Side-chain swaps in a minibinder against a DUF2179 domain-containing protein

The target is a DUF2179 domain-containing protein from the Terrabacteria group.

Target sequence: MNTLVLCLKIFFARVFDVTLGTTRMILTVKEKRVYAMIVGFIEVTVWFLVAKEAITNAGNSLYVVFSYAGGYAVGTFVGSFLSSKIIDGKLKVQVITQNNDLDVLDKIKDAGFGVSAIPTHDNKLMLIIEVDKKHYPKLKKLIDKIDDKAFISVNETKYVEKGYFQKK

Starting binder: KKESKILLIFLAFAEIYNDFYTDAAILYRTFSKRGGKGNKKEFEKALDRVEKKYDKREKFLQKLAAEILAE

All structures and binding effects here are computed rather than measured, so experiments might show otherwise.

1. The first mutant swaps binder E to R at position 15 and R to E at position 57. E15, on helix 1, salt-bridges target R14, hydrogen-bonds to Y68 and lies against Y72; binder R57, on helix 2, pairs with target E43 and touches W47. The swaps are expected to weaken the complex greatly, so the starting design remains the parent. No reliable pose emerges, plausibly because both salt bridges become like-charge pairs.

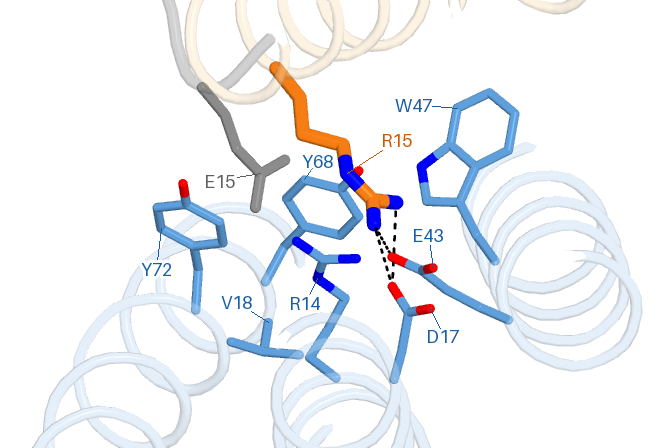
E to R at position 15, old side chain gray and new orange, with target R14, Y68 and Y72 in blue. Only one of the repeated predictions is pictured each time, with dashes for its possible hydrogen bonds; the description keeps to bonds found in a majority of the models.

2. Next come L to P at position 8 and E to G at position 15. Binder L8 nestles among target A54, I55, A58, V65 and Y68, while E15 holds target R14. This probably impairs binding severely. The binder has no convincing placement; both new residues may destabilize helix 1, besides giving up contacts.

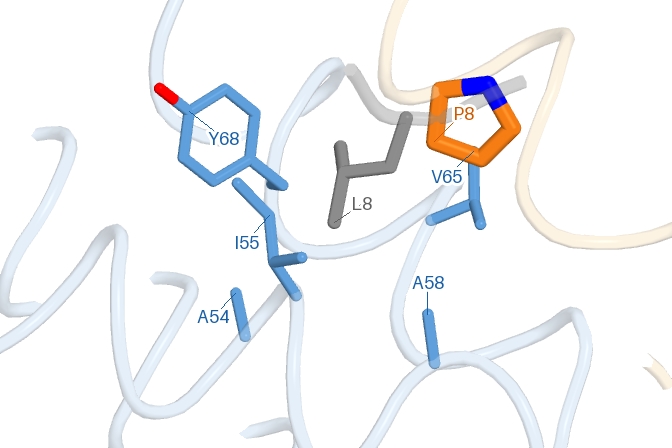
L to P at position 8, overlaid on the parent's pose, with target I55, V65 and Y68.

3. This mutant takes E to K at position 42 and K to F at position 53. Binder E42 grazes target R33, and K53 pairs with target E43 but sits near the positive R24. Predicted affinity is much improved, and this becomes the parent. K42 salt-bridges target E31, which binder R34 releases, and F53 lies across target R24, G40, E43 and V44. The ring probably adds packing while removing repulsion, though either swap could carry the gain.

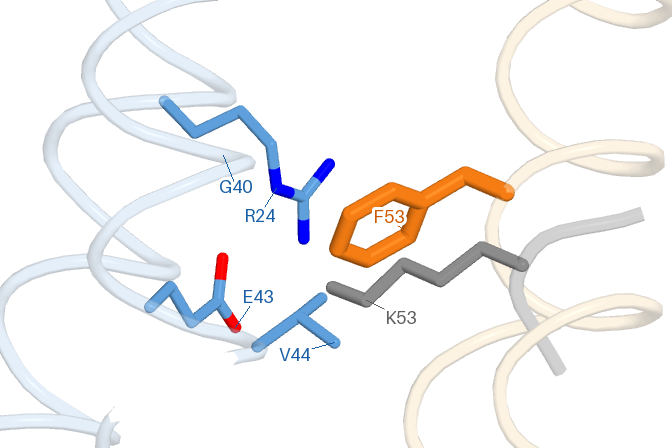
K to F at position 53, with target R24, G40, E43 and V44.

4. Here we have A to I at position 12, which brushes target Y68, and R to I at position 34, now without a steady partner. The modelled affinity roughly equals that of the parent, which stays. I12 reaches target W47, I55 and Y68, while I34 holds nothing. There seems to be room at position 12, but filling it brings no evident benefit.

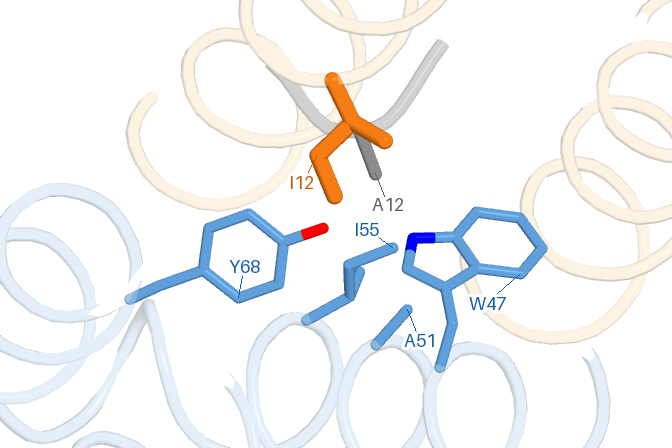
A to I at position 12, with target W47, I55 and Y68.

5. The swaps are I to R at position 9 and R to T at position 57. Binder I9 rests on target I55; R57 bridges to target E43 and lies along V44 and W47, near R14. A far weaker complex is expected. With no trustworthy pose, I can only suggest that charge suits the I55 patch poorly and threonine is too short to replace arginine.

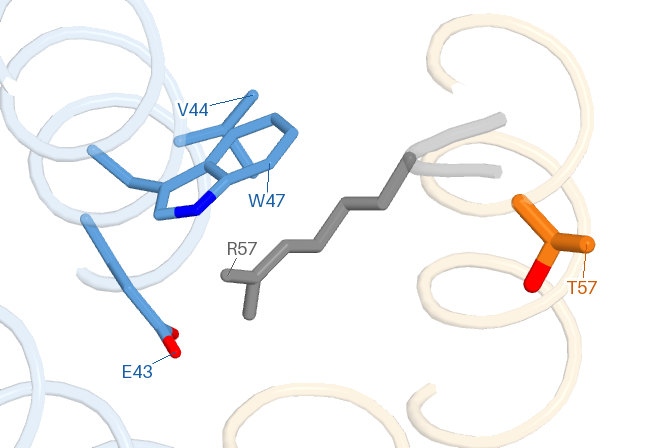
R to T at position 57, overlaid on the parent's pose, with target E43, V44 and W47.

6. Now take L to M at position 11 and F to Y at position 31. Binder L11 skims target V65, and F31 leans on target V29. The pair probably makes little difference to binding and is not kept. M11 settles against target V65 and A69, while Y31 only grazes target T28, V29 and E31, so small gains and losses may cancel.

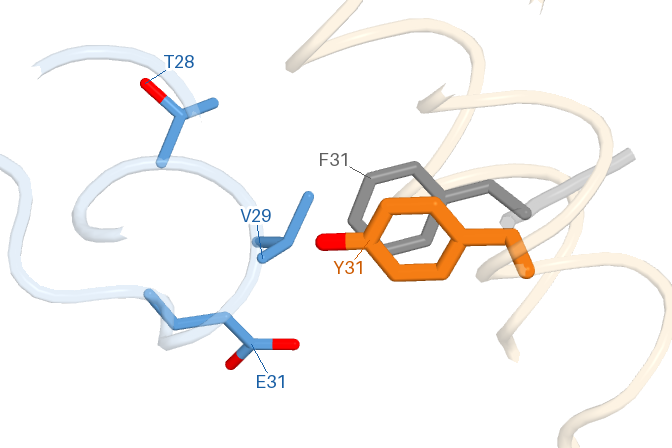
F to Y at position 31, with target T28, V29 and E31.

7. This mutant combines I to F at position 9, against target I55, with E to V at position 15, the partner of target R14, Y68 and Y72. Predicted affinity falls sharply. No dependable pose is found. Valine cannot make glutamate's salt bridge or hydrogen bond, a likely cause, although the bulkier F9 may contribute.

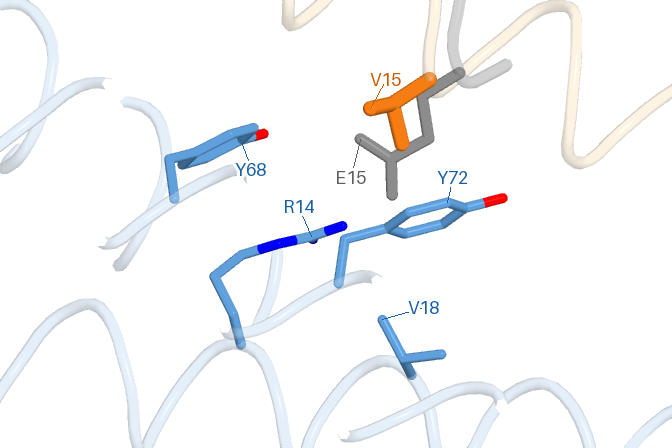
E to V at position 15, with target R14, Y68 and Y72.

8. Next are L to F at position 8 and F to Y at position 60. Binder L8 contacts target A54, I55, V65 and Y68, and F60 covers target V44 and F48. The computed affinity trails the parent's. Both new residues keep those partners, but binder S4 loses target A58, and L64 shifts from target F48 and A51 toward I55. Perhaps the added bulk disturbs neighbouring packing.

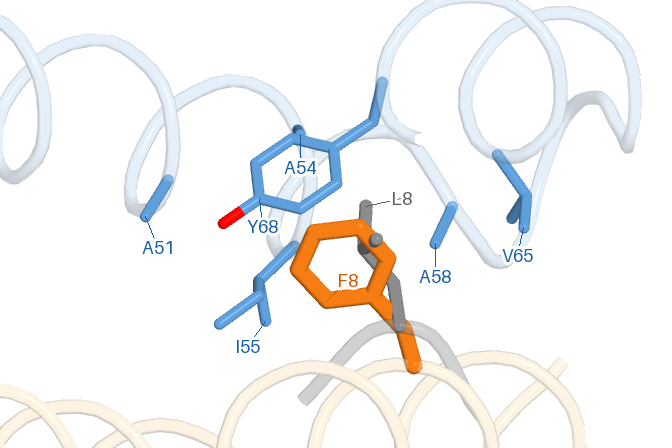
L to F at position 8, with target A54, I55, V65 and Y68.

9. Here S to P at position 4 accompanies F to V at position 53. Binder S4 touches target A58, and F53 spans target R24, G40, E43 and V44. The swaps are expected to weaken the complex. P4 moves to target N60 and S61, and V53 scarcely reaches target V44. Losing the ring is a plausible cost, though binder K5 and L61 also lose contacts and proline may share the blame.

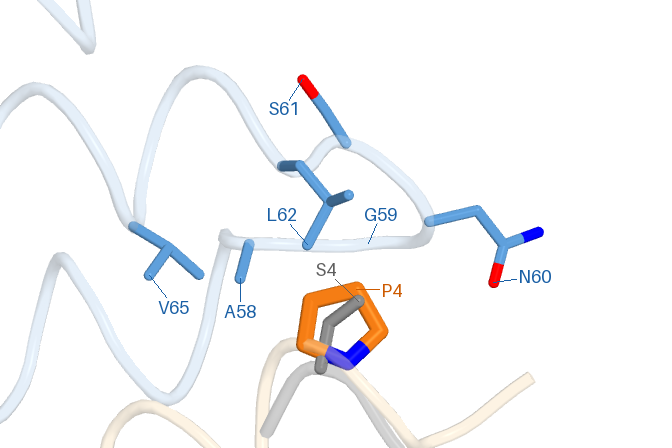
S to P at position 4, with target A58, N60 and S61.

10. The swaps are D to L at position 23 and R to K at position 57. Binder D23 salt-bridges target R24 and touches M25; R57 engages target E43, V44 and W47. Binding is probably badly impaired. There is no credible pose to inspect, but lysine keeps its site's charge whereas leucine cannot pair with R24, making position 23 the likelier cause.

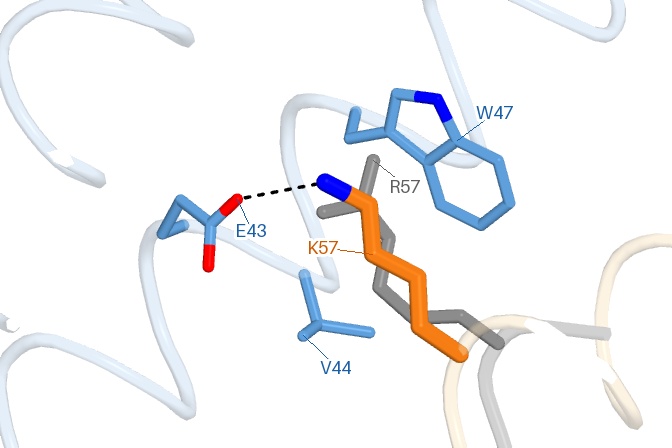
R to K at position 57, with target E43, V44 and W47.

11. Near the end of helix 2 come L to F at position 64 and I to L at position 68. Binder L64 sits against target F48, A51 and K52, and I68 against target I55. Predicted affinity worsens. F64 trades target A51 for I55, which L68 still touches. The ring may fit less well beside the small alanine, but the swaps cannot be separated.

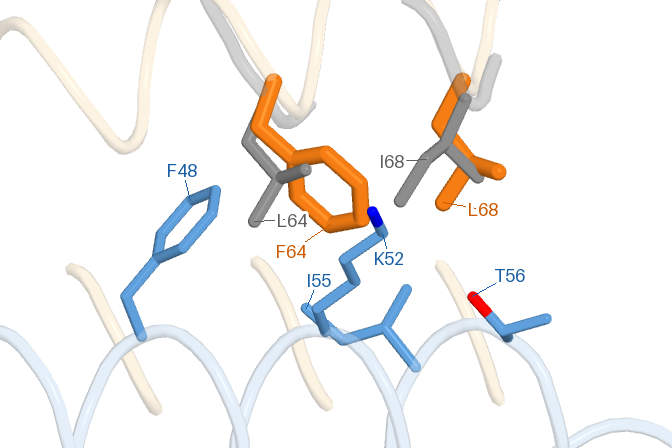
L to F at position 64 and I to L at position 68, the parent overlaid on the new pose, with target F48, K52 and I55.

12. This mutant has I to A at position 16, which brushes target W47, and R to A at position 57, which contacts target E43, V44 and W47. Its modelled affinity falls far below the parent's. The pose becomes uncertain; two methyl groups presumably leave the tryptophan poorly covered.

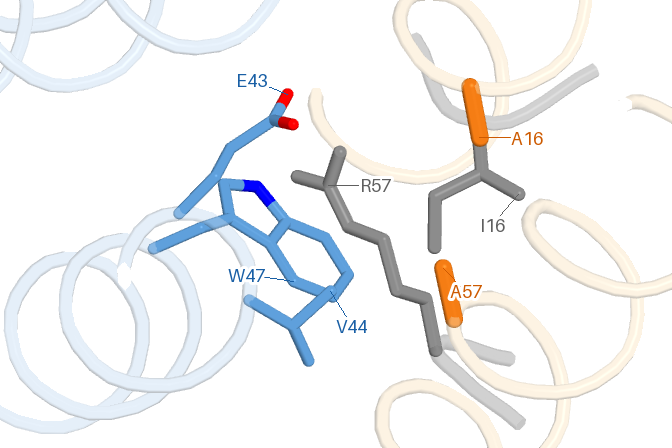
R to A at position 57 and I to A at position 16, with target E43, V44 and W47.

13. Now consider F to Y at position 53, over target R24, G40, E43 and V44, and L to V at position 61, on target W47. A weaker complex is expected. Y53 hydrogen-bonds to target E43 and V61 still meets W47, but binder F60 loses target V44, and binder L64 loses target F48 and A51. The hydrogen bond apparently does not offset altered packing along helix 2.

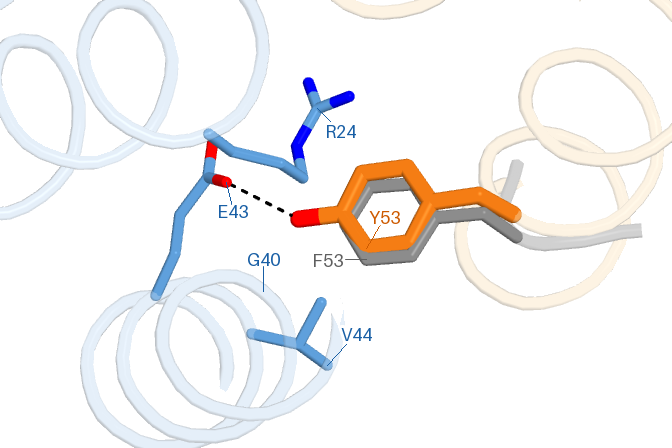
F to Y at position 53, with target R24, G40, E43 and V44.

14. Next are R to K at position 57 and F to L at position 60. Binder R57 contacts target E43, V44 and W47, close to R14, and F60 covers target V44 and F48. Together they probably improve binding, and this becomes the parent. K57 keeps only target W47, and L60 only target F48. Relief of repulsion from R14 may help, but the contacts do not fully explain the gain. Lysine's acceptability here further implicates position 23 in mutant 10.

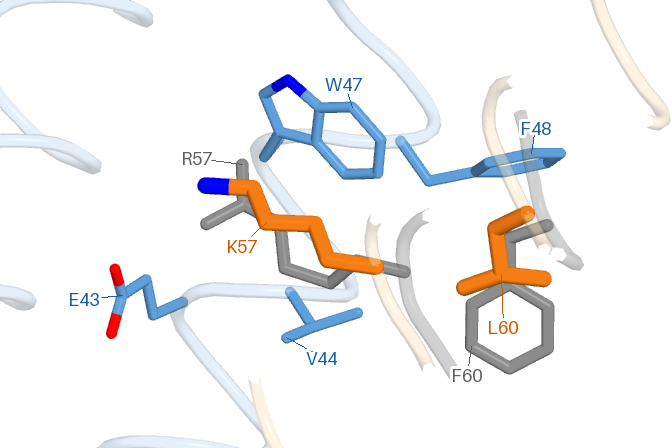
R to K at position 57 and F to L at position 60, with target E43, V44, W47 and F48.

15. The swaps are F to L at position 43, which has no steady partner, and A to E at position 46, which grazes target T28. Predicted affinity is about maintained, and the parent stays. L43 remains unengaged, while E46 salt-bridges target R33. The cost of desolvating those charges may offset their attraction.

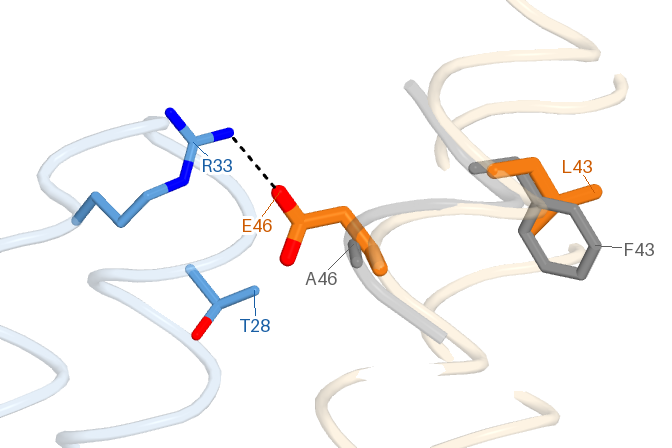
A to E at position 46 and F to L at position 43, with target T28 and R33.

16. Here S to V at position 4, beside target A58, joins I to T at position 26, on target M25. The computed affinity about matches the parent's, so neither is kept. V4 shifts to target N60 and T26 retains M25, suggesting some tolerance at both sites.

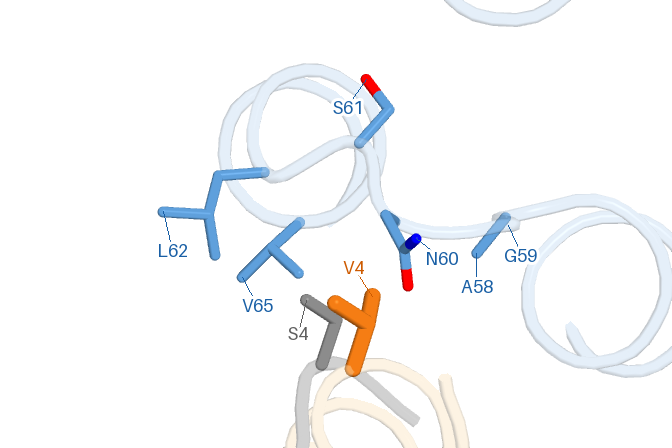
S to V at position 4, with target A58, G59 and N60.

17. This mutant pairs L to M at position 11 with A to E at position 46, where the old residues just reach target V65 and T28, respectively. The complex is expected to be essentially unchanged, and the parent stands. M11 again meets target V65 and A69, and E46 again bridges to target R33. As in mutants 6 and 15, these additions seem to contribute little.

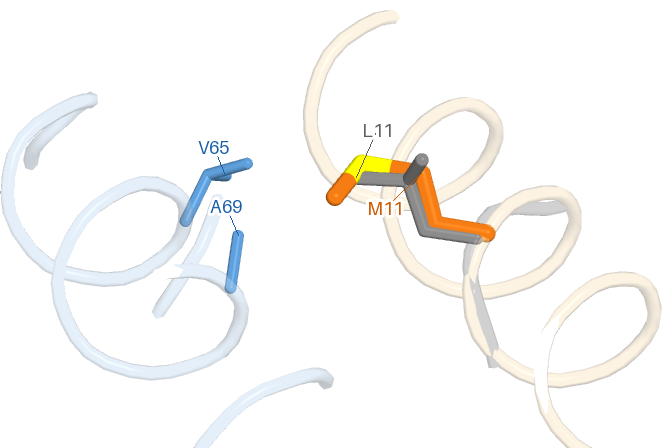
L to M at position 11, with target V65 and A69.

The best design overall is mutant 14, predicted to bind far better than the start. It carries E to K at position 42, K to F at position 53, R to K at position 57 and F to L at position 60.

Final binder: KKESKILLIFLAFAEIYNDFYTDAAILYRTFSKRGGKGNKKKFEKALDRVEKFYDKKEKLLQKLAAEILAE

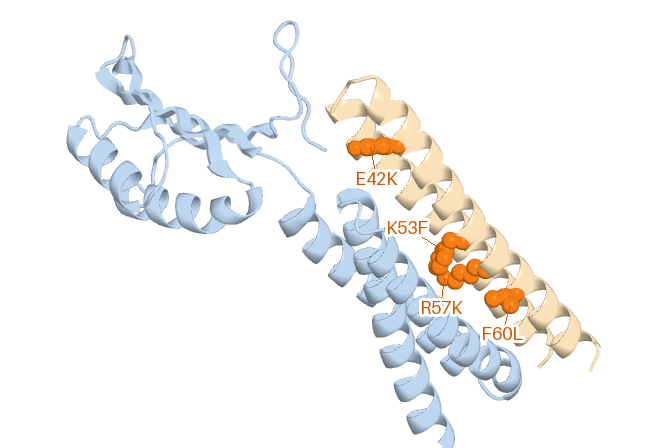
The final complex, target pale blue and binder pale orange, with side chains that differ from the start as orange spheres.

Since every swap comes paired, single-position preferences are inferences. On binder helix 1, the predictions favor aliphatic L8 and I9 against the patch around target I55, and acidic E15 and D23 opposite target R14 and R24. Binder N18 and D19 hydrogen-bond to target Y72 but are untested. On helix 2, they favor lysine at 42 near target E31, phenylalanine at 53 over target G40 and V44, a long positive side chain at 57 along target W47, and leucines at 60, 61 and 64 around target W47 and F48.

They argue against removing the acids at 15 or 23, putting proline at 8 or charge at 9, placing aromatic rings at 8, 9 or 64, and using small residues at 53 or 57. Extra contacts from positions 11, 12 and 46 bring no clear predicted gain.